Shaping a small helical binder for the copper chaperone PCu(A)C

The surface this binder covers on PCu(A)C, a copper chaperone from Gammaproteobacteria, is a set of methionine-rich strands carrying an arginine and some histidines, bordered by loops with several prolines. The binder is an 87-residue miniprotein. All structures and changes in binding described here come from computation, not experiment.

The target sequence: MKTNFYRVMGALLLMATSSIQAAGLMVSDPWVRAAPPNAPALAAFMTLENHTNSDLALVEVRTSLPVARVELHRTIMADGMMKMVQQKQMPVAAHGSLQLKPGSWHIMLIGPKEVPVMGDSVALTLVLSDGSEQKITAKVRKGNMMMKGGHNKMMHH

The starting binder: MKYDITLEEIEDQFYQLLEWFSIFKKDKYYQKKIKEQFDTFLEIIKEYKERVEDEEEKEKFEEIYKMFSKNLKKMLKKSGFKFDLDQ

Predicted starting complex, target first:
Amino acid sequence: MKTNFYRVMGALLLMATSSIQAAGLMVSDPWVRAAPPNAPALAAFMTLENHTNSDLALVEVRTSLPVARVELHRTIMADGMMKMVQQKQMPVAAHGSLQLKPGSWHIMLIGPKEVPVMGDSVALTLVLSDGSEQKITAKVRKGNMMMKGGHNKMMHH
Amino acid sequence: MKYDITLEEIEDQFYQLLEWFSIFKKDKYYQKKIKEQFDTFLEIIKEYKERVEDEEEKEKFEEIYKMFSKNLKKMLKKSGFKFDLDQ
């Protein structure tokens, strides 16, 4: 009887840990903006969705790409001018979402030793406010991959 | 046509230049490198303006150009570089 109890508890613990690993934020369309070989910094973008009942925040991003540092940034309008402001975190409320995109929230990969080319992949590790980590792969591509097939007419104004 | 670039790519390049100048505002080596890329971008904008025919696209470009040119001029002035966005 006690032997079966330990096996059942072990299976439940494994299932519980699997259900919360890296599932804190759903990441979609992760990409790094293509840049010329002498670019001094690269921008990374993605959509973050929090499908949990707890507030979360992205607090750090790491990468295996050799860079001097990684920073979190937001472009804001202040005094009639666009300003890029470094952020300590990117909050994503329970059941909320945050879009990292040009002109808004974004990740800066500063001082790359070697700029990746179109079609390369860049590994990023997202560190969340609850201490969890999520590994993702961002594709190096040109920005604004909105539908060029004509389904969204605002894209062609 | 020397450059095959869309309006969305032009807007994205404006954001990229703003990001670079902001990050490296006190680093003369990188500001010089960024200015060189900005000068190439001015050639791209000039060609785009000469070839674009759609009136709605032209109007959207003018909105984007006005918004970014003021910001880029201010950032370049702080770095000691001079430029003319109205070419």
């Amino acid at each position: 009887m006690k032997t079966n109890f330990y096996r059942v508890m072990g299976a439940l613990l494994l299932m519980a840990t699997s259900s919360i690993q890296a599932a804190g934020l759903m990441v979609s369309d992760p990409w790094v903006r293509a840049a010329p070989p002498n670019a001094p910094a690269l921008a990374a973008f993605m959509t973050l969705e929090n499908h949990t009942n707890s507030d979360l925040a992205l607090v750090e991003v790491r990468t295996s790409l050799p860079v001097a540092r990684v920073e979190l940034h937001r472009t804001i309008m202040a005094d009639g001018m666009m300003k890029m402001v470094q952020q300590k975190q990117m909050p994503v409320a329970a059941h909320g979402s945050l879009q990292l995109k040009p002109g808004s929230w974004h990740i800066m990969l500063i001082g790359p030793k070697e700029v990746p080319v179109m079609g390369d992949s860049v590994a990023l590790t997202l560190v969340l406010s609850d201490g969890s980590e999520q590994k993702i792969t961002a594709k190096v591509r040109k920005g604004n991959m909105m539908m060029k097939g004509g389904h969204n007419k605002m894209m062609h104004h | 046509m020397k450059y095959d670039i869309t309006l969305e790519e032009i807007e994205d390049q404006f954001y990229q230049l703003l990001e670079w100048f902001s990050i490296f505002k006190k680093d003369k080596y990188y500001q010089k490198k960024i200015k060189e890329q900005f000068d190439t971008f001015l050639e791209i904008i000039k060609e785009y303006k000469e070839r674009v025919e759609d009136e709605e696209e032209k109007e959207k470009f003018e909105e984007i150009y006005k918004m970014f040119s003021k910001n880029l001029k201010k950032m370049l002035k702080k770095s000691g570089f001079k430029f003319d966005l109205d070419q």

Each trial makes swaps in the template, the best design so far, and is compared with it.

What happens with leucine in place of both Tyr15 and Asn71 in the binder? Tyr15 lies against the target's Met82, Pro102 and Gly103, while Asn71 touches Met81 and Met82 and hydrogen-bonds to the Met82 backbone. The pair is predicted to diminish binding sharply. The binder shifts, and neither leucine keeps a steady contact. Leucine's side chain cannot hydrogen-bond, which may matter at position 71.

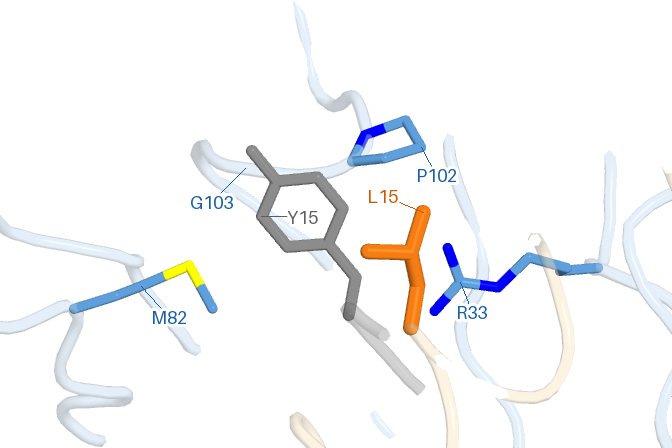
Leucine in place of Tyr15 near the target's Met82, Pro102 and Gly103, with the old side chain gray, the new one orange and target residues blue. Only one of the repeated predictions is pictured each time, with dashes for its possible hydrogen bonds; only those that persist from model to model count as bonds in the text.

Suppose leucine in place of Tyr15 comes instead with aspartate in place of Glu8, which only grazes the target's Asn144? Predicted binding is about the same. Asp8 has no steady partner, and Leu15 keeps Pro102. The tyrosine ring therefore seems dispensable, which points to the Asn71 swap, or the combination, as the earlier trouble.

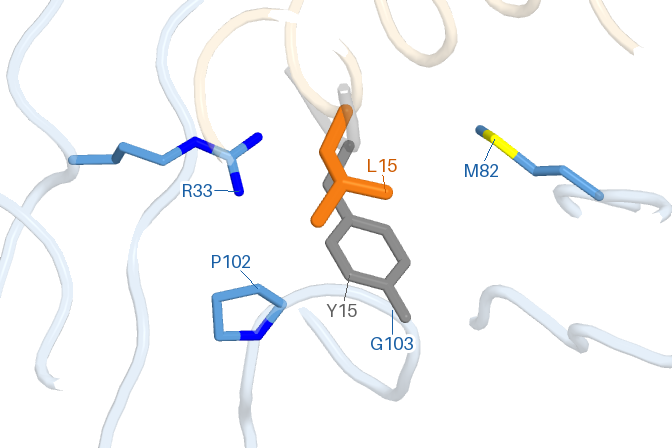
Leucine in place of Tyr15, with the target's Arg33, Met82, Pro102 and Gly103.

How about leucine in place of Glu8, and tyrosine in place of Phe68, which rests on the target's Met82? This is expected neither to help nor to hurt. The binder moves, Leu8 reaches the target's Asn144 and Met147, and Tyr68 stays on Met82, where either aromatic ring seems to serve.

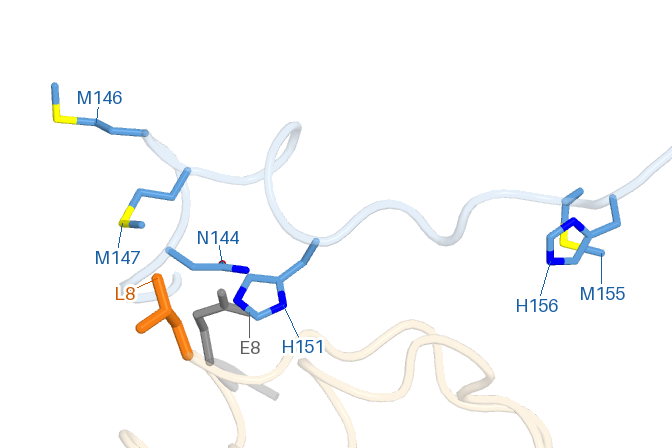
Leucine in place of Glu8, with the target's Asn144, Met146 and Met147.

What of lysine in place of Tyr15 and leucine in place of Glu19? Glu19, on the first helix, forms a salt bridge with the target's Arg33 and touches Met84 and Met108. The design is predicted to bind far worse. No reliable placement of the binder emerges, so contacts cannot explain it, but removing an acid and adding a positive charge near Arg33 could both be costly.

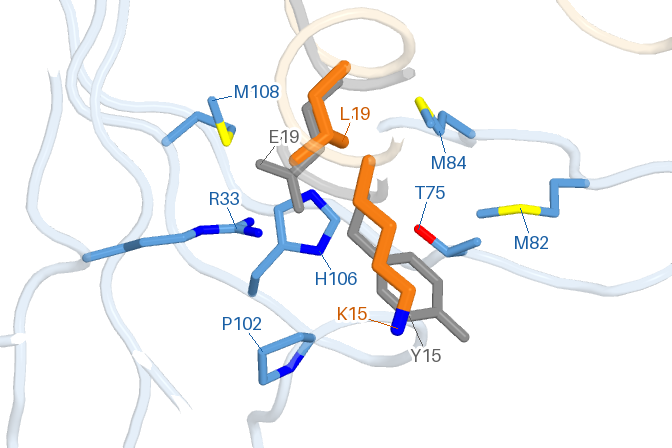
Leucine in place of Glu19 and lysine in place of Tyr15, with the target's Arg33, Met82, Met84 and Pro102.

What follows from glutamate in place of Asp12, another salt-bridge partner of the target's Arg33, and serine in place of Ile23, which nestles against Met84, Met108 and Ile110? These swaps are expected to hurt. In a shifted pose, Glu12 keeps the bridge and reaches Pro102, but Ser23 merely brushes His73. A small polar residue probably leaves that hydrophobic patch uncovered.

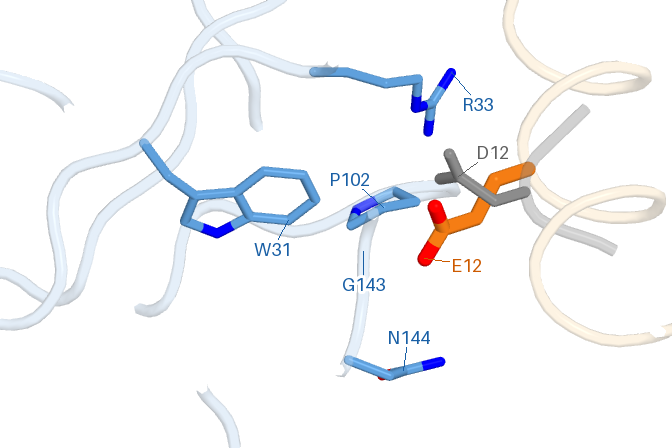
Glutamate in place of Asp12, with the target's Trp31, Arg33 and Pro102.

Now take leucine in place of Gln16, which leans on the target's Arg33, and asparagine in place of Leu18, which leans on Met82: what changes? Predicted binding diminishes greatly. Both new residues keep those neighbors, though the binder's Glu19 trades Arg33 for the target's His106. A greasy group beside arginine and a polar one against methionine may both be poor matches, and this trial cannot separate them.

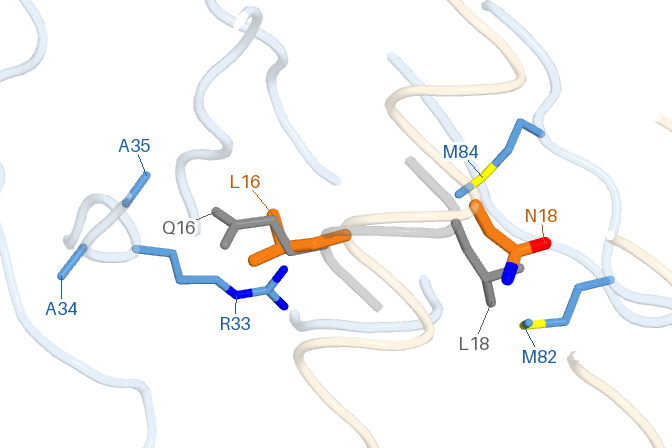
Leucine in place of Gln16 and asparagine in place of Leu18, with the target's Arg33, Met82 and Met84.

What if glutamate in place of Asp12 is joined by leucine in place of Glu9, the salt-bridge partner of the target's Lys142? The pair is expected to hurt badly. The binder shifts, both new side chains only skim the target, and positions 9, 12 and 19 all lose their salt bridges. Losing these charge pairs together is a plausible cause.

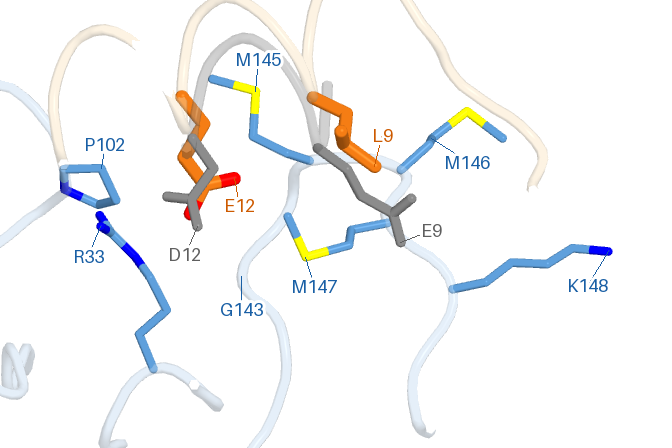
Glutamate in place of Asp12 and leucine in place of Glu9, with the target's Arg33, Pro102, Met145 and Met146.

How does the binder fare with leucine in place of both the peripheral Glu8 and Glu19, Arg33's partner? It is predicted to bind much worse, and the model finds no convincing arrangement. Leu8 was tolerated earlier, so suspicion falls on position 19.

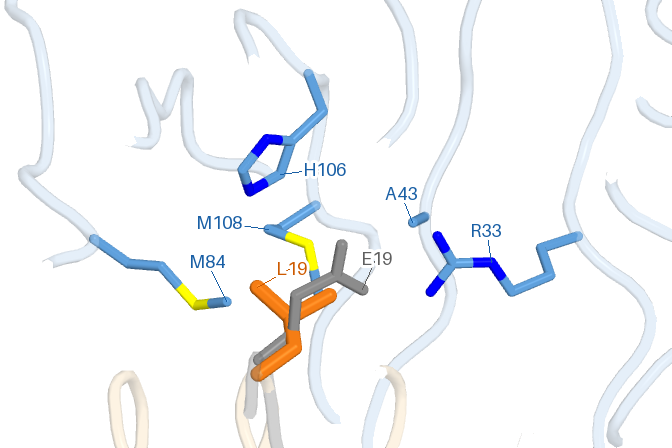
Leucine in place of Glu19, with the target's Arg33, Met84, His106 and Met108.

What comes of phenylalanine in place of Glu8, and threonine in place of Asn71, the third helix's link to the target's Met82 backbone? Binding is predicted to hold level. Phe8 meets the target's Gly143 and Met145, and Thr71 preserves the hydrogen bond, presumably through its hydroxyl. The pose shifts and the binder's Glu19 loses its bridge to Arg33, so that particular pairing appears optional.

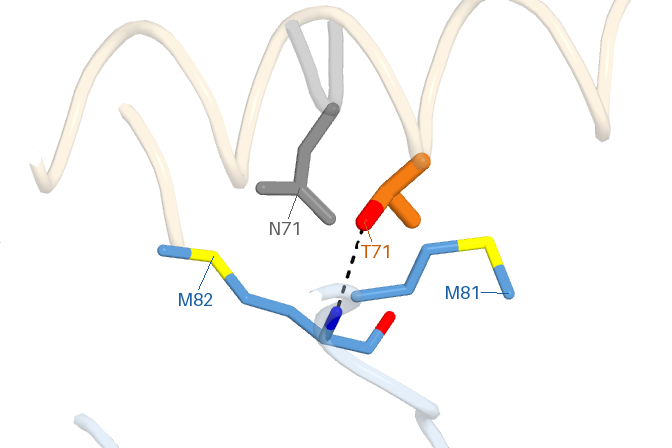
Threonine in place of Asn71, with the target's Met81 and Met82.

What about alanine in place of Glu19 and phenylalanine in place of Trp20? The tryptophan covers the target's Pro36, Ala39, Pro40 and Ala41 and hydrogen-bonds to the Ala41 backbone. These swaps are predicted to diminish binding severely. Ala19 retains only Met84, and Phe20 only Pro40 and Ala41, without the hydrogen bond. The missing acid, the smaller ring with no NH, or both could be responsible.

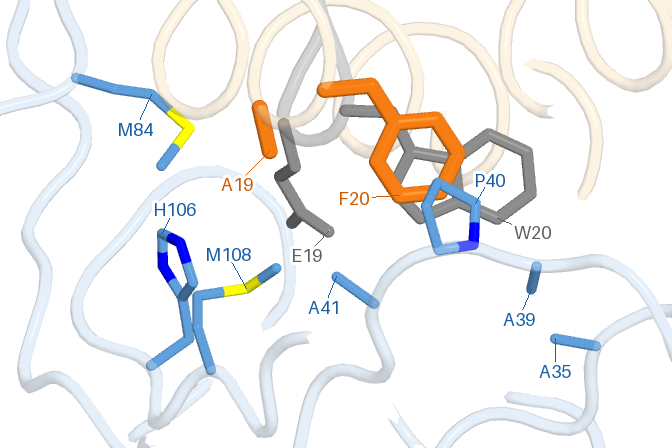
Phenylalanine in place of Trp20 and alanine in place of Glu19, with the target's Ala39, Pro40, Ala41 and Met84.

And methionine in place of Glu8, at the rim by the target's Asn144, with leucine in place of Glu19 beside Arg33? This is expected to hurt a great deal, again leaving no trustworthy pose. Leu19 is the common thread in the designs that could not be placed.

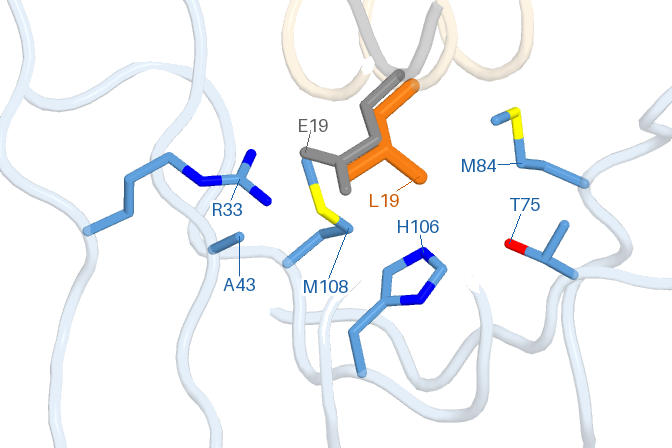
Leucine in place of Glu19, with the target's Arg33, Thr75, Met84 and Met108.

What does histidine do in place of Glu19, amid the target's Arg33, Met84 and Met108, alongside alanine in place of Glu8? The design is predicted to bind far worse. Ala8 still grazes Asn144, while His19 keeps both methionines and hydrogen-bonds to the target's His106. Polarity and contact evidently do not suffice, which suggests that the negative charge matters.

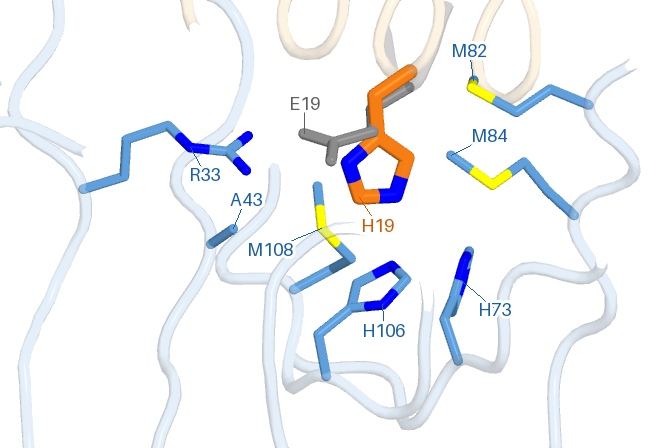
Histidine in place of Glu19, with the target's Arg33, Met84, His106 and Met108.

How would aspartate do in place of both Glu19, by the target's Arg33, and Asn71, by Met82? Little change in binding is predicted. The binder shifts and its Glu9 loses the bridge to Lys142, but Asp71 keeps the backbone hydrogen bond. Asp19 has no salt bridge and makes the same contacts as His19 did, yet it is tolerated, probably because it remains acidic.

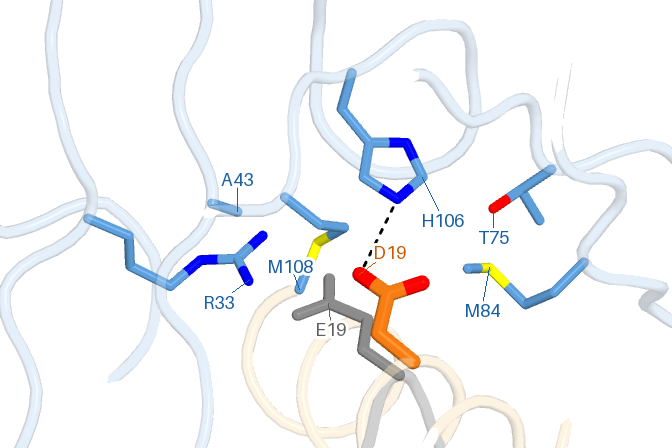
Aspartate in place of Glu19, with the target's Arg33, Met84, His106 and Met108.

What happens with aspartate in place of Ile5, which has no steady target contact, and leucine in place of Ile23, over the target's Met84, Met108 and Ile110? The pair is predicted to boost binding, and it becomes the template, carrying both swaps forward. Asp5 stays clear of the target and Leu23 has isoleucine's neighbors, so contacts do not explain the gain. Leucine may fit better or favor the helix, though Asp5 could also contribute.

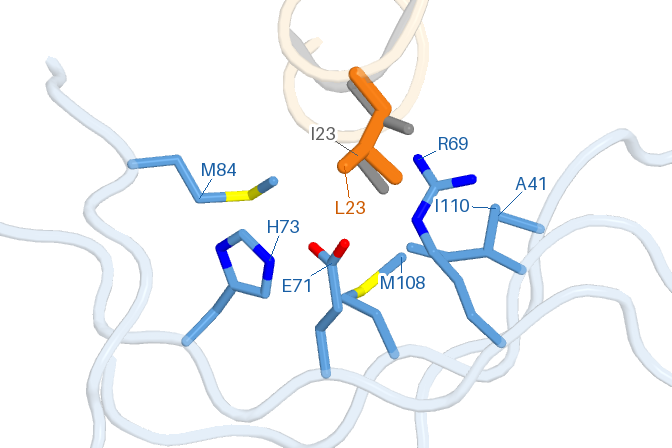
Leucine in place of Ile23, with the target's Met84, Met108 and Ile110.

What about methionine in place of Leu23 on that same patch, with phenylalanine in place of Ile34, which touches the target's Pro40 from the second helix? This is expected to hurt relative to the new template, which stays. Met23 keeps Met108 and Ile110 but loses Met84, and Phe34 finds no lasting contact. Both are hydrophobic, so shape is the likelier problem at one site or both.

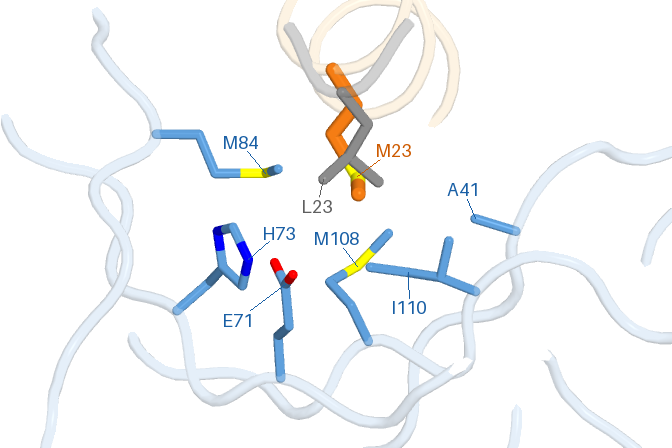
Methionine in place of Leu23, with the target's Met84, Met108 and Ile110.

What does phenylalanine bring in place of both Leu18, against the target's Met82, and Met67, which in this template touches Met77? The design is predicted to bind better and becomes the template. Phe18 spreads across the target's Thr75, Met82, Lys83 and Met84, while Phe67 spans Met77 and Met82. Aromatic rings pair well with methionine's polarizable sulfur, a likely reason, though neither swap was tested alone.

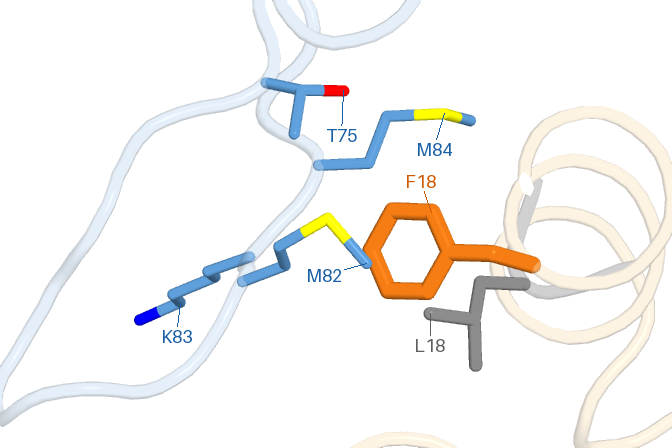
Phenylalanine in place of Leu18, with the target's Thr75, Met82, Lys83 and Met84.

The best design overall carries Asp5, Phe18, Leu23 and Phe67. It is predicted to bind better than the starting binder, and its interface is modelled with confidence.

The final sequence: MKYDDTLEEIEDQFYQLFEWFSLFKKDKYYQKKIKEQFDTFLEIIKEYKERVEDEEEKEKFEEIYKFFSKNLKKMLKKSGFKFDLDQ

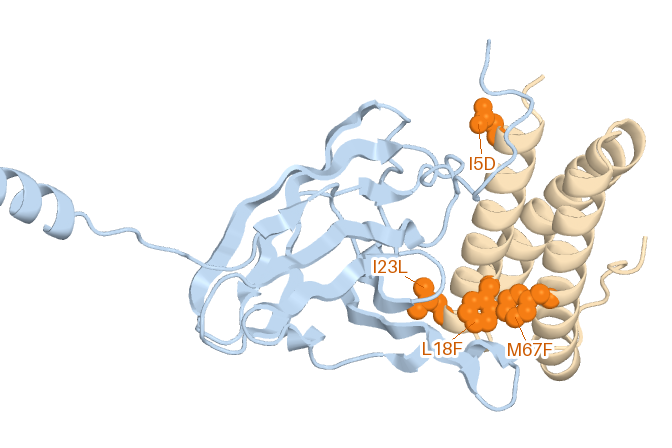
The final complex, with the target pale blue, the binder pale orange and side chains that differ from the start as orange spheres.

The predictions favor a binder that covers this target's methionines with well-fitted hydrophobic side chains: phenylalanines at binder positions 18 and 67 around the target's Met82, and leucine at 23 over Met84, Met108 and Ile110. They favor an acid at binder position 19, with or without a salt bridge, and acids at 9 and 12 facing the target's Lys142 and Arg33. Position 71 does well with a small polar side chain that hydrogen-bonds to the Met82 backbone. The binder's Trp20, on the target's proline-bearing loop, is worth keeping, as are Gln16 and Ile34, though each was only changed alongside another suspect swap. Binder position 8 is permissive, and 15 and 68 accept leucine and tyrosine respectively.

The predictions count most consistently against an uncharged residue at binder position 19. On evidence from paired swaps, they also discourage leucine at 9 or 71, asparagine at 18, and serine or methionine at 23.